The target is a bacterial glutaredoxin.

Target sequence: MIRVEIYSKRDCCLCDEAKAVLIKVQREIPFDLHEIDVESRPELYETYKERIPLILINGRPAYKFRVDEAALRRRLAREHAHAPDGRLDAIVE

Starting nanobody, numbered sequentially rather than by an antibody scheme: EVQLVESGGGVVQPGGSLRLSCAASGFSISDYNLYWYRQAAGIERELIASISVDGSTYYVDSVKGRFTISRDNSENTMYLQMNSLRAEDTGLYYCASVRSATLRDLNRRPYWGQGTLVTVSS

Folding the sequences together gives this model.
């Protein structure tokens, strides 16, 4: 299963927009989805406070601030569950 | 215990039909998005069809018009009707489920079945 993580916080309009895209796409394409609240620990906040929402796909940064639905669908079609052996994905912002 | 169990696989000639079932236990499918995958030998699993909590369906081009996904929430079961089968449809067929997420409860891990084998050969 493809792993998708989103770094976010409460009261964040861009974060809510990105989450809505993730929820919508998950209706058609399954992935393991996790939210990381950057306000849960001070070190996360200091590292990510100006970088949210940040979306990782299989542990690699994929989108920052906004997620285009069509781009996400194309990226997920190229991904293999949990970064298969012998394949390298380019980081795209 | 949470389980998804596929059944209905078998050997069929090209042009034939099969109906796969995916029975859920330990949870109600009514709140879940449901999916069929297939895996041919030597390649990774591919998504072939999905049906959302609201009944909306999606199919990949290679099965569109030949396969029909459906759900019966009262029987806690999802189905895949496969018509006009081809040799390239041979593979292990898996069902998967993901509980519908919300903005306030986003963490969602899929459940997978064990698979049922479909062989299309002349």
């Amino acid at each position: 299963m493809i792993r998708v993580e989103i770094y976010s916080k409460r009261d964040c309009c861009l974060c809510d927009e990105a989450k809505a895209v993730l929820i919508k796409v998950q209706r058609e394409i399954p992935f393991d989805l996790h939210e990381i609240d950057v306000e849960s620990r001070p070190e996360l906040y200091e590292t990510y406070k100006e970088r949210i929402p940040l979306i990782l796909i299989n542990g690699r940064p994929a989108y920052k601030f906004r997620v285009d639905e069509a781009a996400l669908r194309r990226r997920l079609a190229r991904e293999h569950a949990h970064a298969p052996d012998g394949r390298l994905d380019a980081i795209v912002e | 215990e949470v389980q998804l169990v596929e059944s209905g696989g078998g050997v069929v000639q090209p042009g034939g039909s099969l109906r796969l079932s995916c029975a859920a236990s330990g949870f109600s499918i009514s709140d879940y998005n449901l999916y069929w995958y297939r895996q041919a030998a030597g390649i990774e699993r591919e998504l072939i069809a999905s049906i959302s909590v609201d009944g909306s369906t999606y199919y990949v081009d290679s099965v569109k018009g030949r396969f029909t996904i459906s759900r019966d929430n009262s029987e806690n079961t999802m189905y895949l009707q496969m018509n006009s089968l081809r040799a390239e449809d041979t593979g292990l067929y898996y069902c998967a489920s993901v509980r519908s997420a919300t903005l306030r409860d986003l963490n969602r891990r899929p459940y997978w079945g064990q698979g049922t084998l479909v062989t299309v050969s002349s």

All structures and effects on binding here are computed, presumably reasonable estimates, and none was measured.

## Round 1: Three serines

The first variant combined p.Ser28Thr + p.Ser52Gly + p.Ser100Ile. Of these binder serines, only Ser52 reached the target, grazing Arg27. The variant probably bound less strongly than the start, according to the prediction. It could not be placed confidently, so no single mutation could be blamed.

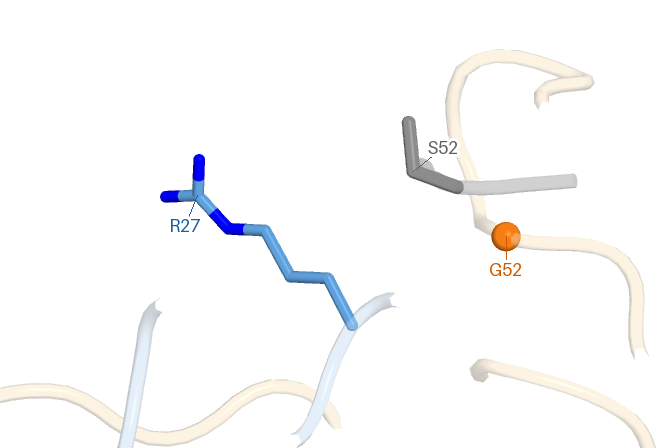
Binder p.Ser52Gly beside target Arg27, with the old side chain gray, the new one orange and the target blue. Only one of the repeated predictions is pictured each time, with dashes for its possible hydrogen bonds; a bond that most other predictions lack is treated as absent in the text.

## Round 2: Valine at 102

In CDR3, p.Thr102Val replaced a threonine that brushed the target's helical Ile23. With it introduced, we saw looser predicted binding and no reliable pose. Valine is nearly the same shape as threonine, so the hydroxyl may have mattered, perhaps to the loop's conformation.

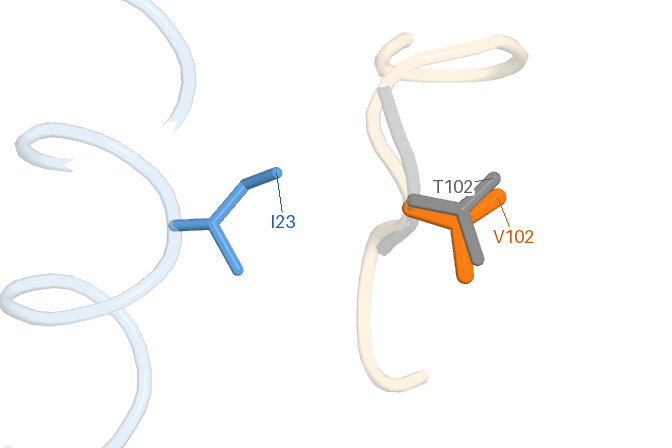
Binder p.Thr102Val near target Ile23.

## Round 3: CDR1 and CDR2

Next came p.Asn33Gln + p.Tyr35Asp + p.Ser50His. Binder Asn33 lay against target Arg27 and binder Ser50 against target Glu28, while binder Tyr35 hydrogen-bonded to the target's Gln26 backbone and covered its Glu28, Ile29 and Pro30. The predicted effect, judged against the running best, was a large reduction in binding. No convincing complex emerged. Trading an aromatic ring for a carboxylate near target Glu28 was a plausible cause, though never tested alone.

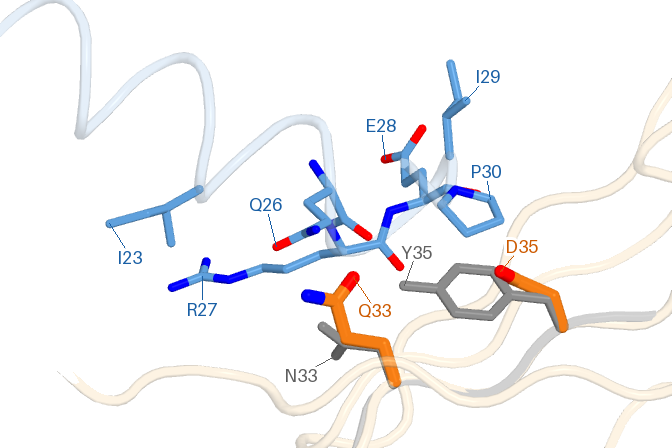
Binder p.Tyr35Asp + p.Asn33Gln overlaid on the earlier pose, with target Ile23 and Gln26 through Pro30.

## Round 4: Valine at 101

The mutation p.Ala101Val enlarged a CDR3 residue in glancing contact with target Ile23 and Gln26. This variant was expected to bind less strongly. Its placement was uncertain, but a branched side chain may have fitted poorly so close to the helix.

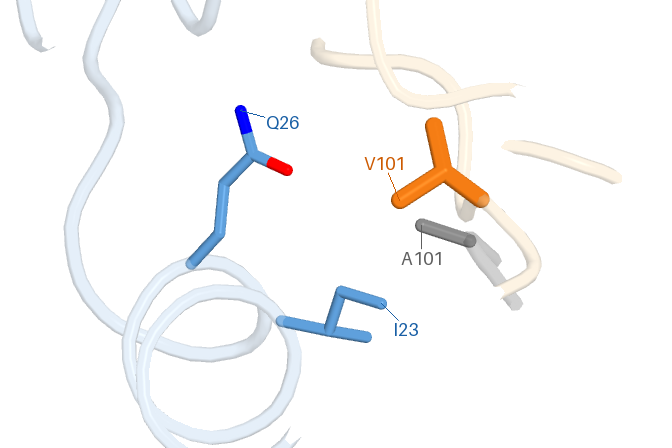
Binder p.Ala101Val beside target Ile23 and Gln26.

## Round 5: Isoleucine at 102

With p.Thr102Ile, the threonine skimming target Ile23 became larger and nonpolar. What we saw in the prediction was looser binding, without a dependable pose. Like valine, isoleucine lacks a hydroxyl, again suggesting that polarity served this position better than extra hydrocarbon.

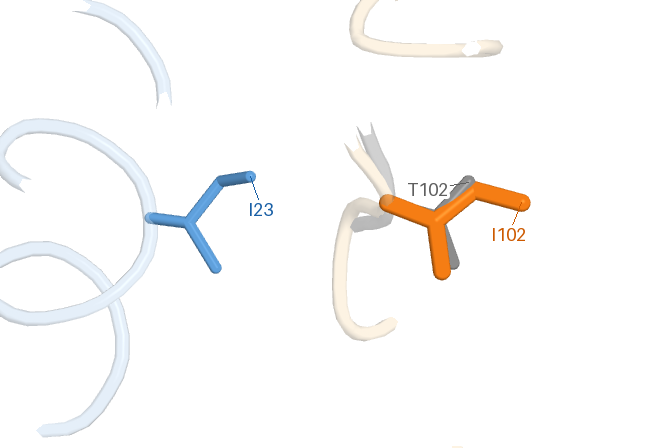
Binder p.Thr102Ile near target Ile23.

## Round 6: Asn33 and two arginines

This round joined p.Asn33Glu + p.Arg108Tyr + p.Arg109His. Binder Asn33 touched target Arg27, and binder Arg108 paired backbone to backbone with target Leu33. Binder Arg109 formed a salt bridge with target Asp32, though near the target's like-charged Arg3. The computed effect on binding was a reduction, leaving the start as the running best. With no trustworthy structure, the contacts offered no explanation.

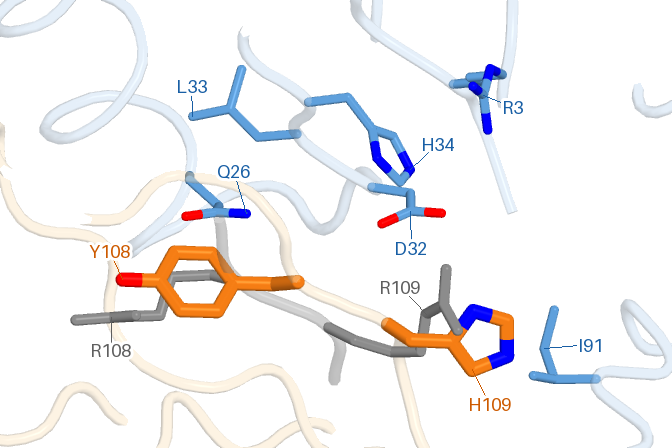
Binder p.Arg108Tyr + p.Arg109His with target residues including Arg3, Asp32 and Leu33.

## Round 7: Isoleucine at 106

The mutation p.Leu106Ile altered a CDR3 leucine lying between the target's helix (Lys19, Ile23) and strand (Leu33, Glu35). The variant was predicted to bind more strongly and became the running best. Isoleucine touched the same residues, so the contacts did not explain the gain; its branching may have fitted that surface more snugly.

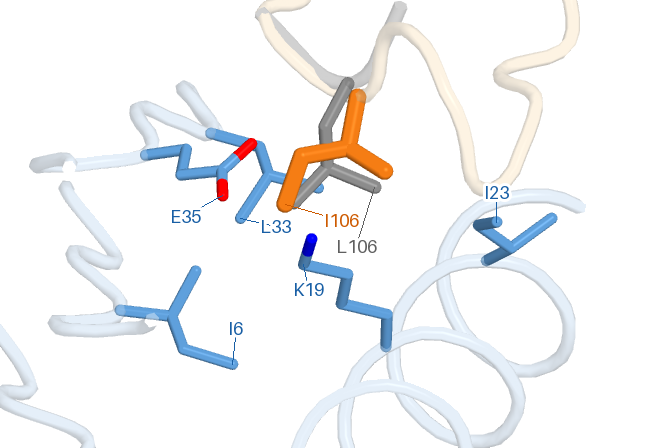
Binder p.Leu106Ile among target Ile6, Lys19, Ile23, Leu33 and Glu35.

## Round 8: Asparagine at 109

Here p.Arg109Asn removed the arginine that rested on target Asp32 and paired with its charge. Once it was introduced, modelled binding was much looser, and the nanobody had no well-defined position. Asparagine may have been too short to maintain contact with that strand.

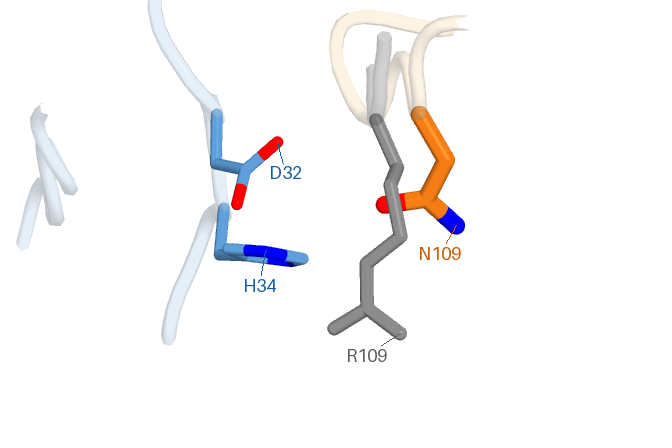
Binder p.Arg109Asn beside target Asp32 and His34.

## Round 9: Positions 33, 101 and 109

The combination p.Asn33Ser + p.Ala101Asp + p.Arg109Lys changed residues that met target Arg27, Ile23 and Asp32, respectively. Against the running best, the effect was a large drop in predicted binding. No pose was credible. A carboxylate beside nonpolar target Ile23 could have been costly, but so could either accompanying mutation.

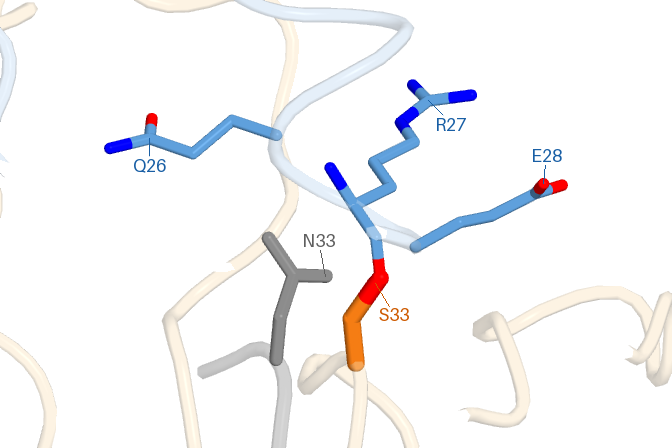
Binder p.Asn33Ser near target Gln26, Arg27 and Glu28.

## Round 10: Along CDR3

The next set was p.Leu103Trp + p.Asn107Thr + p.Arg109Lys. In the running best, Leu103 lay on target Asp16, Lys19 and Ala20. Binder Asn107 hydrogen-bonded to the target's His34 and Glu35 backbone, and binder Arg109 bridged to target Asp32. The variant was computed to bind far less strongly, with its orientation unresolved. Crowding by tryptophan and lost polar contacts were both possible reasons.

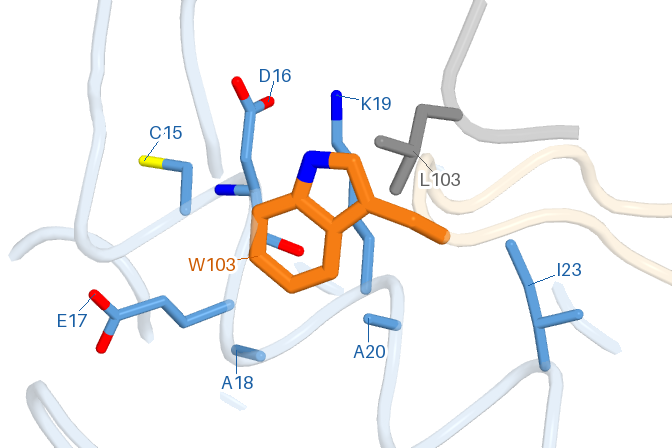
Binder p.Leu103Trp superposed on the earlier pose, with target residues including Asp16, Lys19 and Ala20.

## Round 11: Tyrosine at 33

On its own, p.Asn33Tyr put a ring where a small amide had leaned on target Arg27. We saw much looser predicted binding and no secure placement. The ring was perhaps too bulky for this spot against the helix.

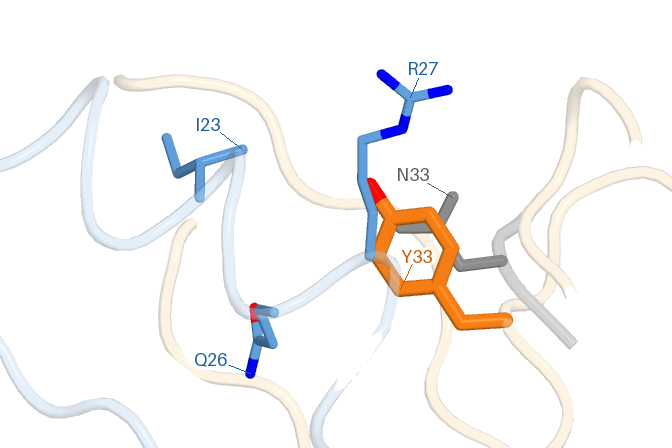
Binder p.Asn33Tyr with target Ile23, Gln26 and Arg27.

## Round 12: Histidine at 109

The single mutation p.Arg109His replaced the salt-bridge partner of target Asp32. Its predicted effect on binding was about neutral, and the running best kept arginine. Histidine still lay against the aspartate and hydrogen-bonded to it, suggesting that a well-placed donor could stand in for the salt bridge.

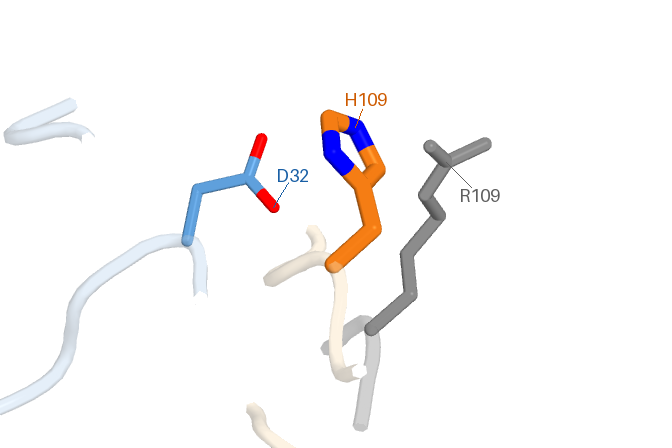
Binder p.Arg109His beside target Asp32.

## Round 13: Glutamate at 100

With p.Ser100Glu, a CDR3 serine lacking any consistent target contact became acidic. The variant was predicted to bind far more strongly and became the running best. Binder Glu100 lay against target Arg27 and formed a salt bridge with it. Glutamate apparently supplied both the reach and the complementary charge that serine lacked.

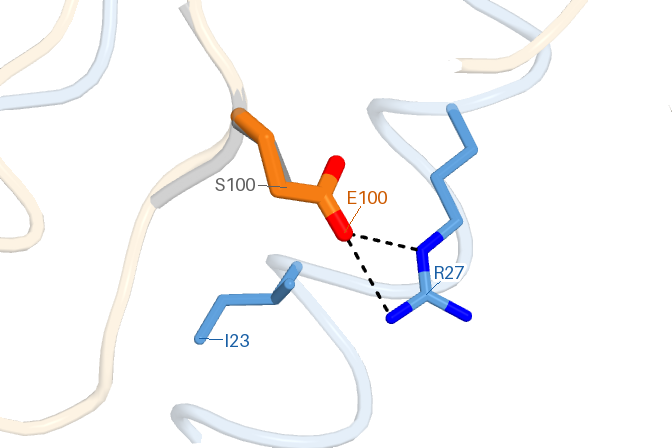
Binder p.Ser100Glu with target Ile23 and Arg27.

## Round 14: CDR2 and position 106

This round combined p.Ser50His + p.Tyr58Gly + p.Ile106Leu. Binder Ser50 and Tyr58 both touched target Glu28, the serine also hydrogen-bonding to its backbone, while binder Ile106 sat on target Lys19, Ile23, Leu33 and Glu35. Introducing all three gave tighter modelled binding, and they were carried forward.

Binder His50 contacted target Glu28 without the hydrogen bond, Gly58 made no lasting contact, and Leu106 kept isoleucine's partners. These contacts did not account for the gain. Since leucine had earlier trailed isoleucine, the CDR2 pair may have contributed, but neither mutation was isolated.

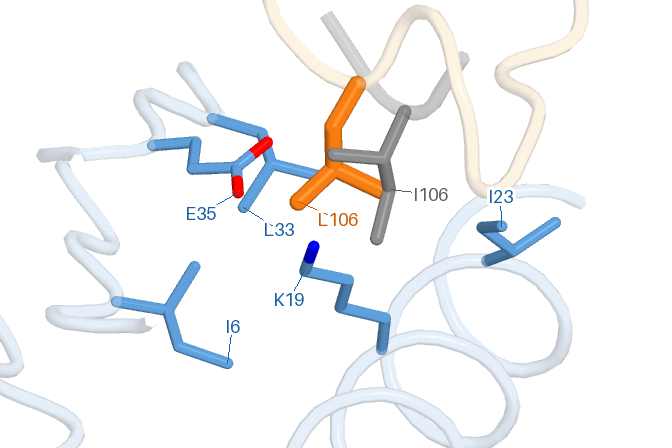
Binder p.Ile106Leu among target Ile6, Lys19, Ile23, Leu33 and Glu35.

## Round 15: Positions 35, 50 and 106

The set p.Tyr35Gln + p.His50Lys + p.Leu106Arg replaced the tyrosine spanning target Gln26 and Glu28 through Pro30, the histidine on target Glu28, and the leucine between the target's helix and strand. The effect, judged against the running best, was a steep reduction in predicted binding. No reliable complex was obtained. Losing the aromatic ring or pushing a charge toward target Ile23 and Leu33 could each have hurt.

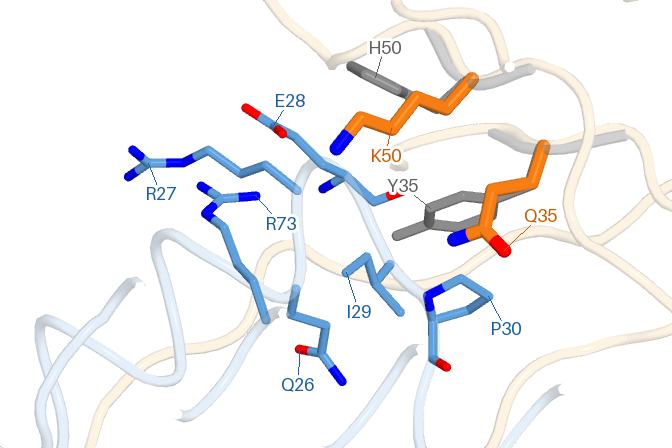
Binder p.Tyr35Gln + p.His50Lys overlaid on the earlier pose, with target Gln26 through Pro30 and Arg73.

## Round 16: Arginine at 100

The mutation p.Glu100Arg reversed the charge paired with target Arg27. This variant was expected to bind far less strongly and was not kept. Binder Arg100 found no stable partner, and a new salt bridge from binder Asp54 to target Arg27 evidently did not compensate. That supported the inference that the acid was valuable specifically at position 100.

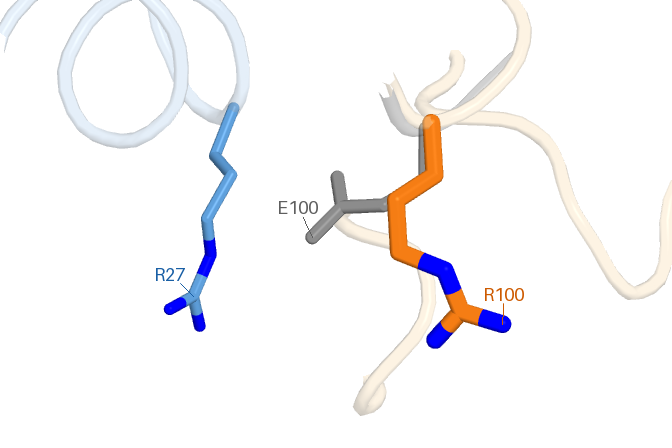
Binder p.Glu100Arg beside target Arg27.

## What the predictions favored

The best design overall came from round 14 and differed from the start by p.Ser50His + p.Tyr58Gly + p.Ser100Glu. Its predicted binding was far better than the start's, with moderate confidence in the modelled interface.

Final sequence: EVQLVESGGGVVQPGGSLRLSCAASGFSISDYNLYWYRQAAGIERELIAHISVDGSTGYVDSVKGRFTISRDNSENTMYLQMNSLRAEDTGLYYCASVREATLRDLNRRPYWGQGTLVTVSS

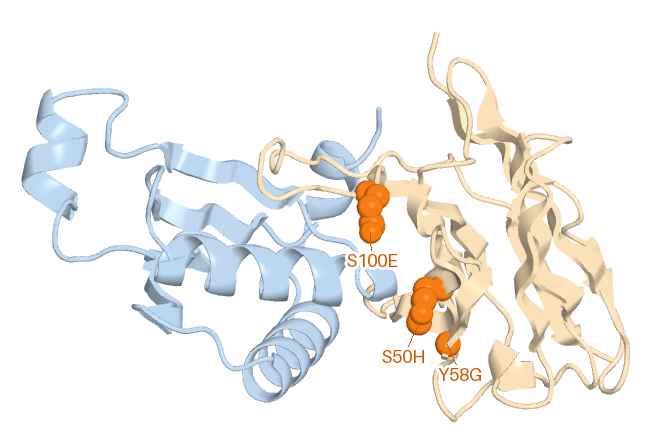
The final complex, with the target pale blue, the binder pale orange and side chains differing from the start as orange spheres.

Along the target's helix and the following loop, the predictions favored binder Glu100 opposite target Arg27, the clearest single gain. The leading designs also retained binder Tyr35 across target Glu28 through Pro30, with binder Tyr37, Leu47 and Val98 gathered around that proline. Binder His50 and Gly58 were supported only as part of a combination.

Toward the target's strand, the predictions favored isoleucine or leucine at binder position 106, and arginine or histidine at 109 to engage target Asp32. Binder Asn107 and the backbone of binder Arg108 supplied hydrogen bonds to the strand's backbone.

On the binder, the predictions argued against arginine at 100, tyrosine at 33, valine at 101, nonpolar replacements for Thr102 and asparagine at 109. Replacing Tyr35, enlarging Leu103 or placing a charge at 101 or 106 also looked unfavorable, although that evidence came only from combined mutations.